# Mutating a minibinder against a cyclophilin-like domain

The target is a cyclophilin-like domain-containing protein from Alicyclobacillus.

Target sequence: MPRTIELGEDALTIRLSGLTSIAAFKRKIVIPYKFIANVDTAAPNLQSLIRLGGTSIGDIQDGHFWHGEDWYFLSYEHPDKVISLTLNDYYIGDRLYKVIVVGVDSHQDMKAMIEAKLDHH

Starting minibinder sequence: MKVNGKEVKHLFKVKGVTIFVEADATLKDGKLYVEGGYPVILKHVFDYIEERNEMLAEEGSDEPLNIVMITLNKEKNQVDVDLLSKEQVQ

The two are predicted to dock like this:
Amino acid sequence: MPRTIELGEDALTIRLSGLTSIAAFKRKIVIPYKFIANVDTAAPNLQSLIRLGGTSIGDIQDGHFWHGEDWYFLSYEHPDKVISLTLNDYYIGDRLYKVIVVGVDSHQDMKAMIEAKLDHH
Amino acid sequence: MKVNGKEVKHLFKVKGVTIFVEADATLKDGKLYVEGGYPVILKHVFDYIEERNEMLAEEGSDEPLNIVMITLNKEKNQVDVDLLSKEQVQ
């Protein structure tokens, strides 16, 4: 329950709790479907990141990351049990977020539900 | 010199922020080049500090954080930037 995904009419909401919310400096991230280009169930292989706070131990990635001008939010313990969102023109503040990856239970079912929203939006 | 259990090779003081680095580093034009390579853009670090300190103030803390530790995470080919309290430096 450190991470849940809620599917609204126009936007996906990621809710963060406990240590996960502390690492993110947020309790929620709201992503309108229009900014979502693609949904995957495995974390991308990202290289040369700089982690700002959070944790990187073993397969665990948790926090805000950047490379060049691009930002990434990673919050997972198992890179093959995630929802990975590829984004277009999605900003949090003045930061352009290219990919958001969150570990969730039932990640395959969640992918199907998100894709259904993207198709009808 | 050891800080928070890590061997510090370099120290920078920039805009009231103390930056400990676990590697050789060079500061140029607002970027910190760790081991001569991948730059850490200090503006991003300062913005992170401001955001963290705003969160701490909302939680009732009266001691803002202004100490940064930069470490190499060779396992992940990654650079890690962490805020430290004064207690963690001692």

The structures and binding effects described here may be plausible, but all were computed and none was measured.

Step 1. The binder received four mutations: N to H at position 73, N to T at 77, V to L at 81 and D to Y at 82. Predicted affinity decreased sharply. In the parent sequence, V81 had paired its backbone with target R51 and G53, and D82 had formed a salt bridge with R51, which uncharged tyrosine cannot do. The mutant could not be placed reliably on the target, leaving the cause uncertain.

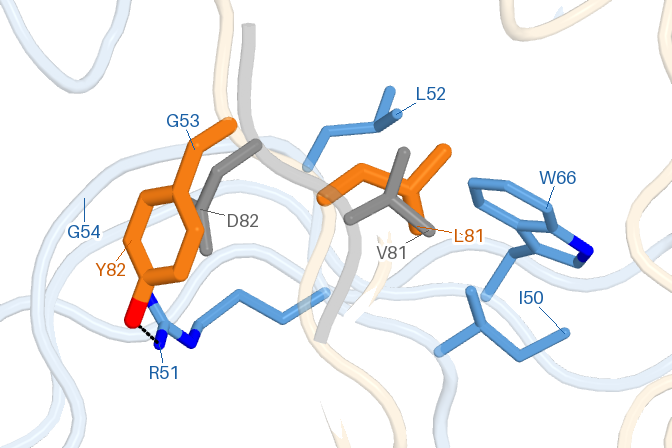
V to L at 81 and D to Y at 82 near target R51, L52 and G53, with old side chains gray, new ones orange and target residues blue. These views use one predicted model apiece and draw its polar contacts as dashes; the text goes by what most predictions agree on, which may be fewer bonds.

Step 2. K to D at position 76 and V to M at 81 were computed to be strongly unfavorable. Binder K76 had reached from a loop to target S56 and Q61 and hydrogen-bonded to the G58 backbone. Short, acidic aspartate would be a poor substitute, though the modelled complex was again too uncertain to interpret.

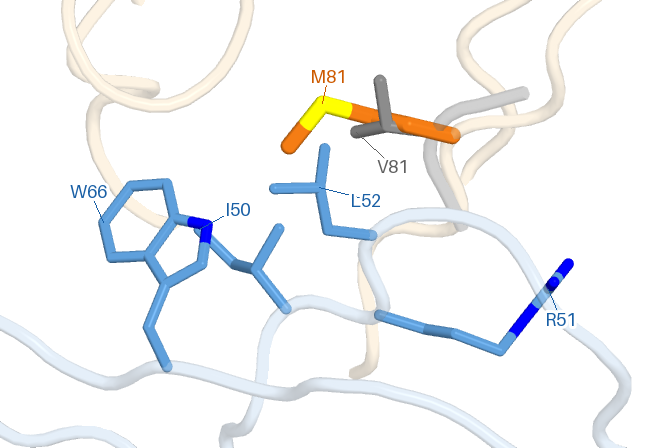
V to M at 81, with target I50, R51, L52 and W66.

Step 3. With Y to F at position 38 and D to E at 80, the design ranked lower. Removing the hydroxyl from binder strand residue 38 preserved its contact with target S48 but not those with I50 and H67. E80 kept the salt bridge to target R51. Either mutation could have been responsible.

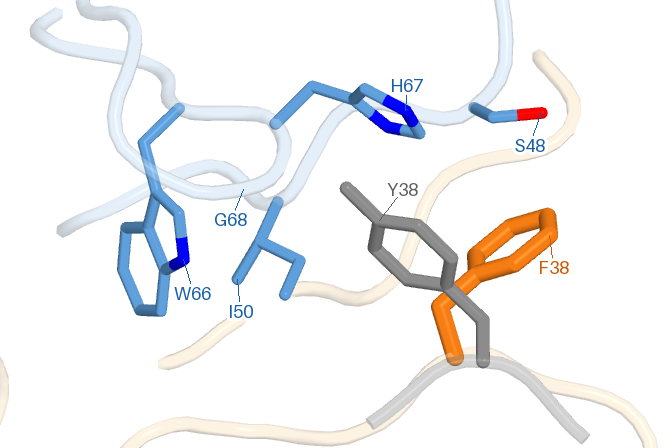
Y to F at 38, with target S48, I50 and H67.

Step 4. Y to L at position 38, E to L at 51, N to R at 77 and D to E at 82 brought a large decrease in predicted affinity. Binder L38 held on to only target H67, and L51, in the first helix, gave up a salt bridge to target R95. Binder Q78 also lost its hydrogen bond to target Q61. A new backbone bond from R77 to target S48 apparently did not compensate.

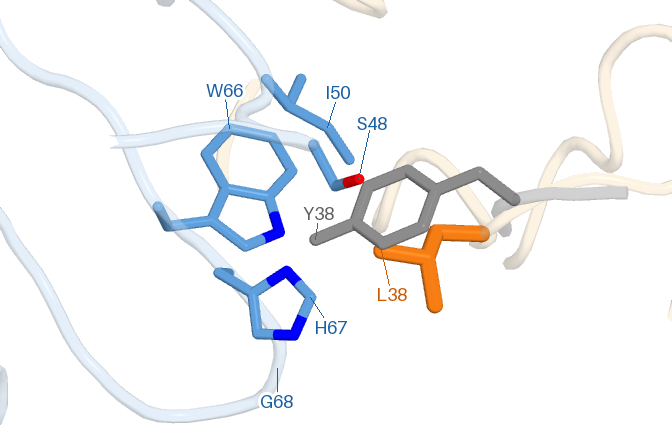
Y to L at 38, with target S48, I50 and H67.

Step 5. I to F at position 41 and V to E at 45 ranked lower than the parent sequence. Both added contact, binder F41 with target W66 and E45 with target L52. Pressing a carboxylate against leucine may have been costly, since a charge gives up water there without gaining a partner.

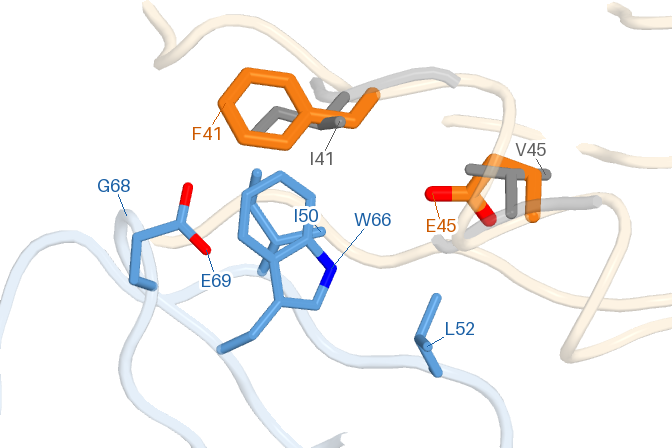
I to F at 41 and V to E at 45, with target L52 and W66.

Step 6. The mutations were Y to F at position 38, Y to E at 48, M to E at 55 and V to I at 81. Predicted affinity increased, and this became the parent sequence. Binder I81, one carbon larger than valine, kept the backbone pairing and touched target I50 as well as L52, while nearby L83 also settled against L52. On the helix, E48 traded contacts with target F25 and G53 for a salt bridge to R95, and E55 left target I22 but stayed on F25. The added packing and new charge pair plausibly outweighed the losses, including binder K43's salt bridge to target D94, but no mutation was tested alone.

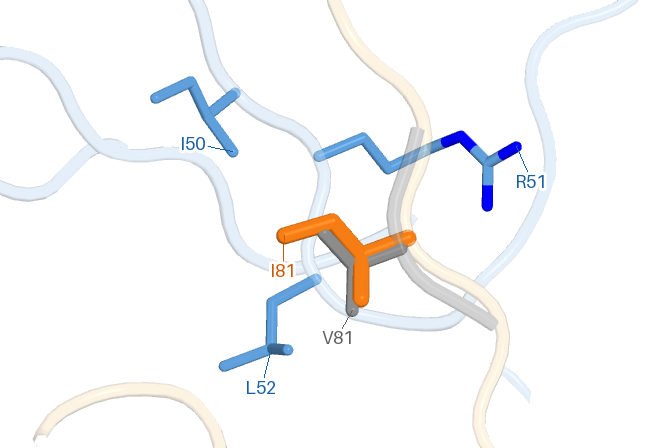
V to I at 81, with target I50, R51 and L52.

Step 7. Combining F to L at position 38, P to A at 39, E to D at 75 and V to A at 79 was computed to be highly unfavorable. Binder A79 still paired its backbone with target L49 and R51, but its methyl group no longer reached I50. Although L38 picked up I50, the thinner strand packing and the loss of the hydrogen bond from binder Q78 to target Q61 may have mattered more.

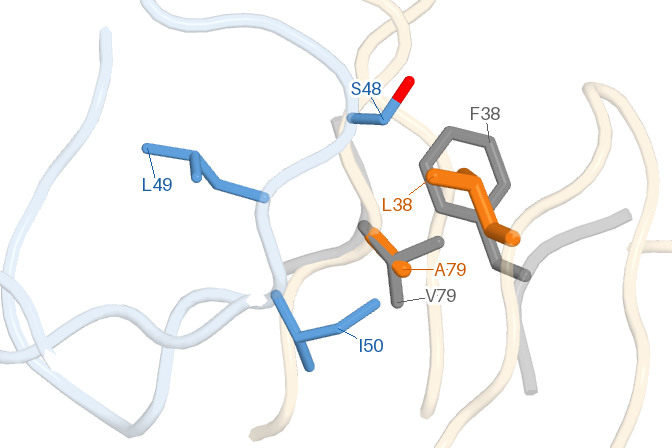
V to A at 79 and F to L at 38, with target S48, L49 and I50.

Step 8. After P to D at position 39 and I to N at 41, the design ranked higher, and both mutations were carried into the new parent sequence. Binder residue 39 still only grazed target I50 and W66, and N41 made less contact with W66 than isoleucine had. These contacts do not explain the gain; polar side chains may simply suit this edge of the interface.

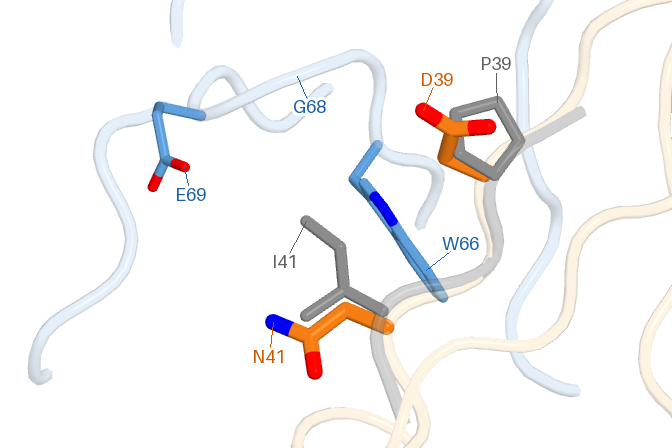
I to N at 41 and P to D at 39, with target W66, G68 and E69.

Step 9. F to L at position 38 with D to E at 82 decreased predicted affinity substantially. Binder L38 drew back from target S48, and E82 lost the salt bridge to target R51 despite keeping its charge. Glutamate had made that bridge in step 4, so length alone was probably not the obstacle. Binder K76 and Q78 also let go of target Q61.

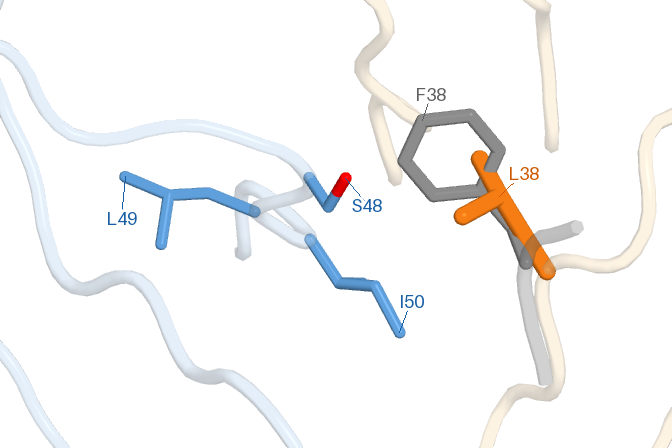
F to L at 38, with target S48, L49 and I50.

Step 10. Q to Y at position 78 and I to E at 81 ranked far lower, with no dependable model of the complex. In the parent sequence, binder Q78 hydrogen-bonded to target S56 and Q61, while I81 nestled among target I50, L52 and W66. A charge in that hydrophobic patch was a likely problem, as was a bulky ring replacing the amide.

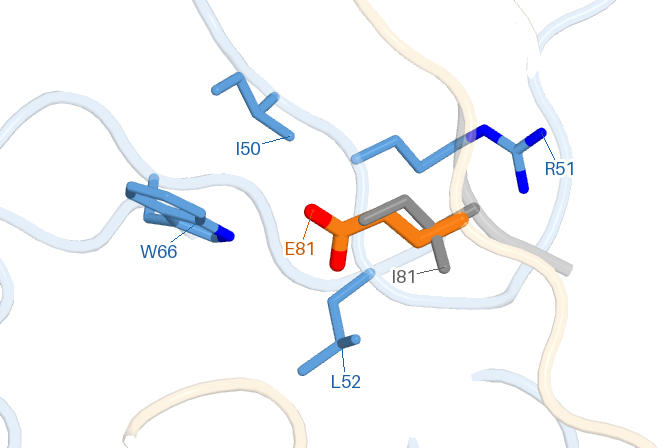
I to E at 81, with target I50, L52 and W66.

Step 11. F to L at position 38 and L to I at 83 were computed to be unfavorable. Binder L38 stayed against target S48, but I83, which branches closer to the backbone than leucine, nearly lost touch with target L52. The hydrogen bond between binder Q78 and target Q61 disappeared again.

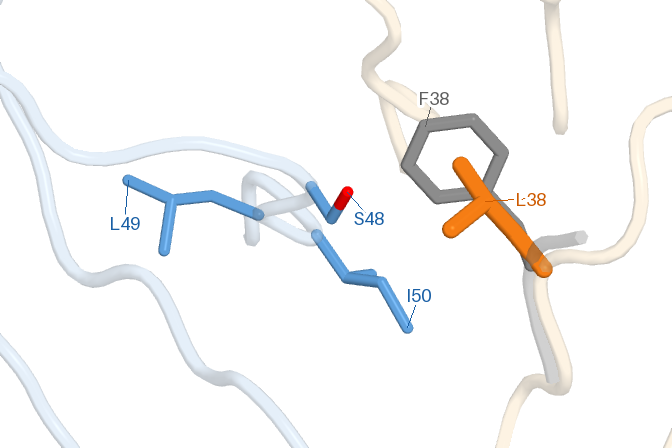
F to L at 38, with target S48, L49 and I50.

Step 12. With R to E at position 52 and D to Q at 80, predicted affinity decreased steeply. Binder R52 had lain against the ring of target F25, a good partner for arginine, whereas E52 made no lasting contact. Neutral Q80 could still hydrogen-bond to target R51, but the salt bridges from both 80 and 82 were gone, probably a serious cost.

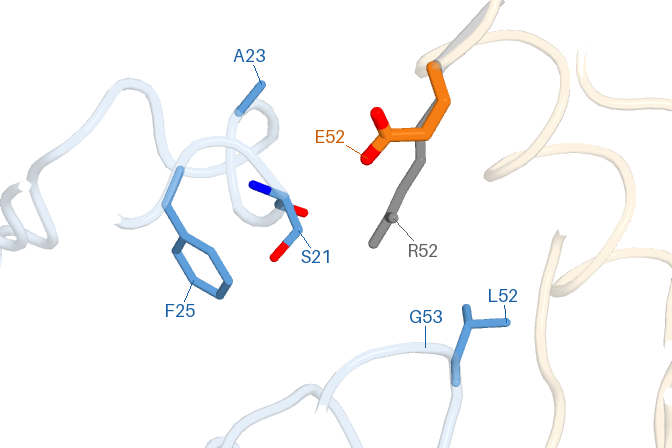
R to E at 52, with target A23, F25 and L52.

Step 13. L to I at position 32, R to Q at 52, L to Y at 72 and N to D at 77 left predicted affinity about unchanged, and the parent sequence was kept. Binder positions 32 and 72 had no persistent target contact. Q52 left target F25 and D77 lost a backbone bond to target S48, while binder F38 gained target I50. The lost contacts were therefore either dispensable or offset.

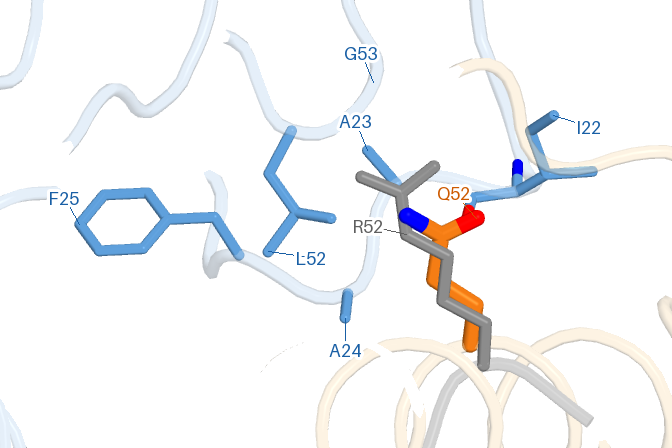
R to Q at 52, with target I22 and F25.

Step 14. The helix took V to Y at position 45, E to T at 48, E to K at 51 and R to K at 52, and the design ranked much lower. Binder T48 offered target R95 only a hydrogen bond in place of a salt bridge. Bulky Y45 leaned on target L52, while binder L83 lost that residue and V40 lost target W66, suggesting that the larger ring disturbed neighbouring packing.

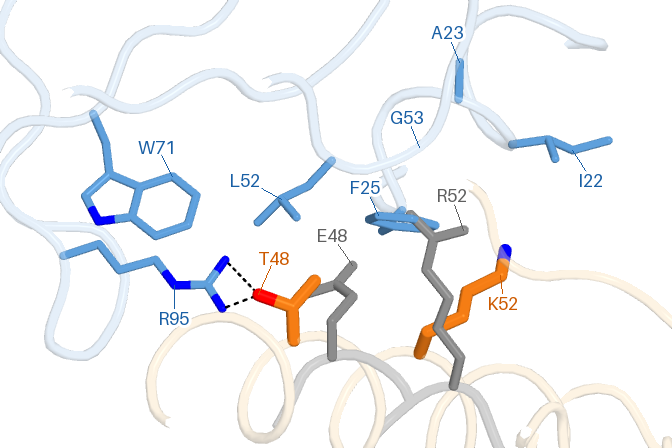
E to T at 48 and R to K at 52, with target F25, L52 and R95.

Step 15. R to L at position 52, N to D at 77, Q to R at 78 and I to V at 81 were computed to be very unfavorable. Binder D77 added hydrogen bonds to target S48, and R78 preserved those to S56 and Q61. However, R78 brought a positive charge close to target R51, V81 lost the hydrophobic patch and L52 of the binder left target F25. Repulsion and poorer packing seem to have outweighed the extra bonds.

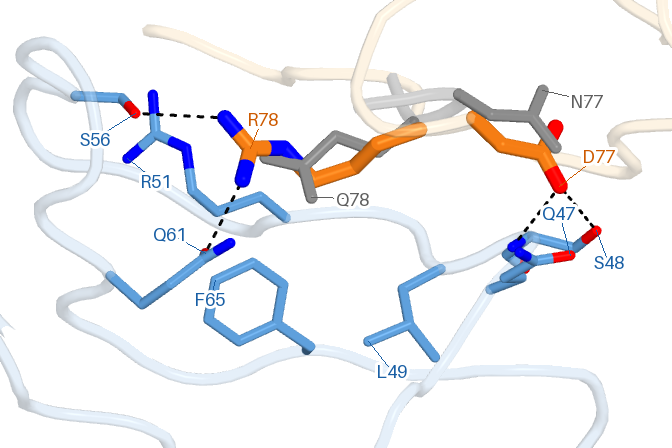
Q to R at 78 and N to D at 77, with target S48, R51, S56 and Q61.

Step 16. I to V at position 81 plus D to H at 82 produced a large decrease in predicted affinity. Binder V81 kept its backbone pairing and its contact with target L52, but fell short of I50 and W66. Histidine, mostly neutral, gave up the salt bridge to target R51. Intact strand pairing was apparently not enough.

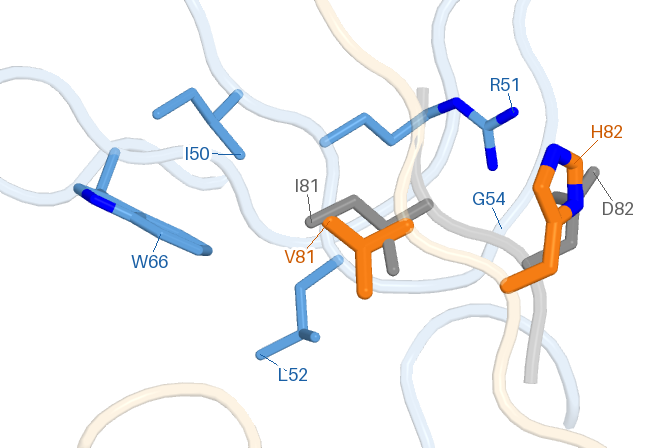
I to V at 81 and D to H at 82, with target I50, R51, L52 and W66.

Step 17. A variant with F to Y at position 38, N to P at 41, K to F at 76 and V to I at 79 ranked lower. Binder Y38, P41 and F76 added contacts with target I50, W66 and I57, respectively, and I79 behaved like valine. Phenylalanine could not replace lysine's hydrogen bond to the target G58 backbone, however, and binder L83 slipped off target L52. Either loss may have contributed.

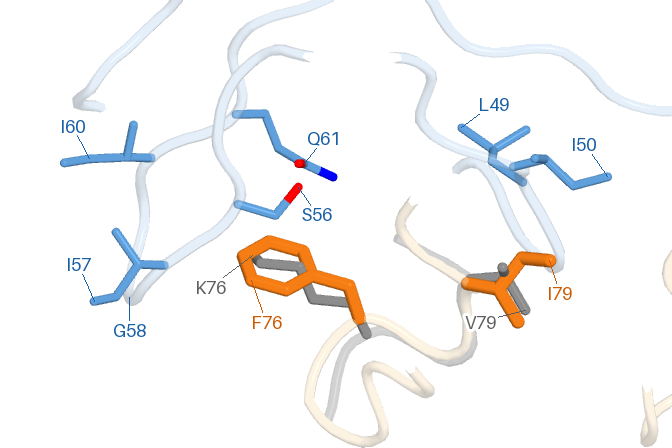
K to F at 76 and V to I at 79, with target I50, S56, I57, G58 and Q61.

Step 18. For F to L at position 38 with R to K at 52, predicted affinity decreased greatly. Binder L38 actually touched more of the target, spanning S48, L49 and I50, while K52 moved off target F25. Binder Q78 lost its bond to target Q61, as in every variant with leucine at 38, hinting that an aromatic ring there helps seat the binder.

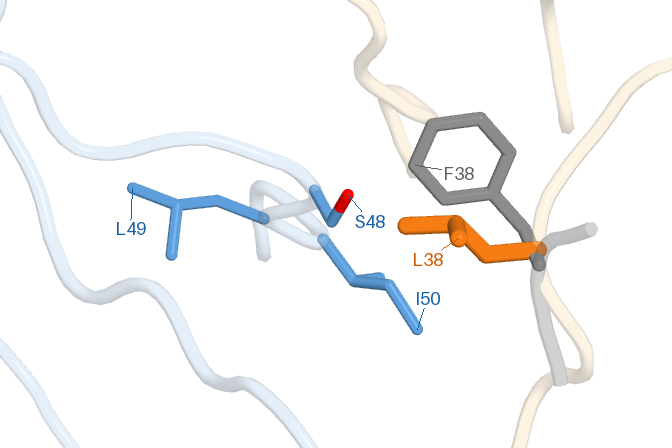
F to L at 38, with target S48, L49 and I50.

Step 19. E to K at position 48, E to P at 51, N to R at 73 and Q to R at 78 ranked far lower. Binder K48 turned a salt bridge with target R95 into a meeting of like charges. R78 similarly faced target R51 and lost the hydrogen bonds to S56 and Q61. Proline at 51 may also have strained the binder's helix.

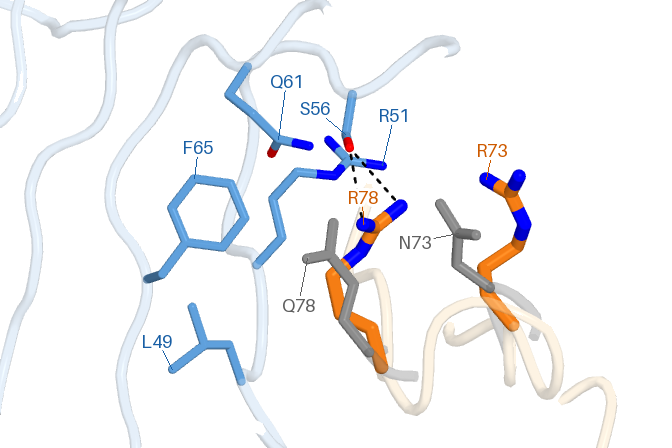
Q to R at 78 and N to R at 73, with target R51, S56, Q61 and F65.

The best design was the parent sequence from step 8, which ranked far higher than the start and had a confidently predicted interface. It carried Y to F at 38, P to D at 39, I to N at 41, Y to E at 48, M to E at 55 and V to I at 81.

Final sequence: MKVNGKEVKHLFKVKGVTIFVEADATLKDGKLYVEGGFDVNLKHVFDEIEERNEELAEEGSDEPLNIVMITLNKEKNQVDIDLLSKEQVQ

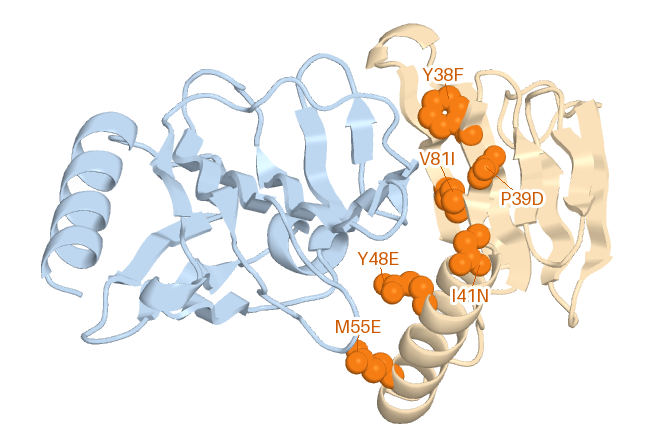
The final complex, with the target pale blue, the binder pale orange and side chains that differ from the start shown as orange spheres.

Because the mutations came in groups, each position's preference is an inference. The predictions favor a binder strand that pairs through positions 77, 79 and 81 with the target backbone from S48 to G53. Hydrophobic side chains back this pairing: valine at 79 against target I50, isoleucine at 81 among I50, L52 and W66, and leucine at 83 against L52. Binder V40 covers target W66, H44 meets W66 and W71, and R52 and E55 rest on F25.

They also favor acidic partners for the target's arginines, with binder D80 and D82 at R51 and binder E48 at R95. Binder K76 and Q78 supply hydrogen bonds around target S56, G58 and Q61, while an aromatic residue at 38 and polar ones at 39 and 41 suit the edge.

The predictions argue against positive charge at binder positions 48 or 78, removing the acids at 80 or 82, leucine at 38, alanine at 79, and a smaller or charged side chain at 81.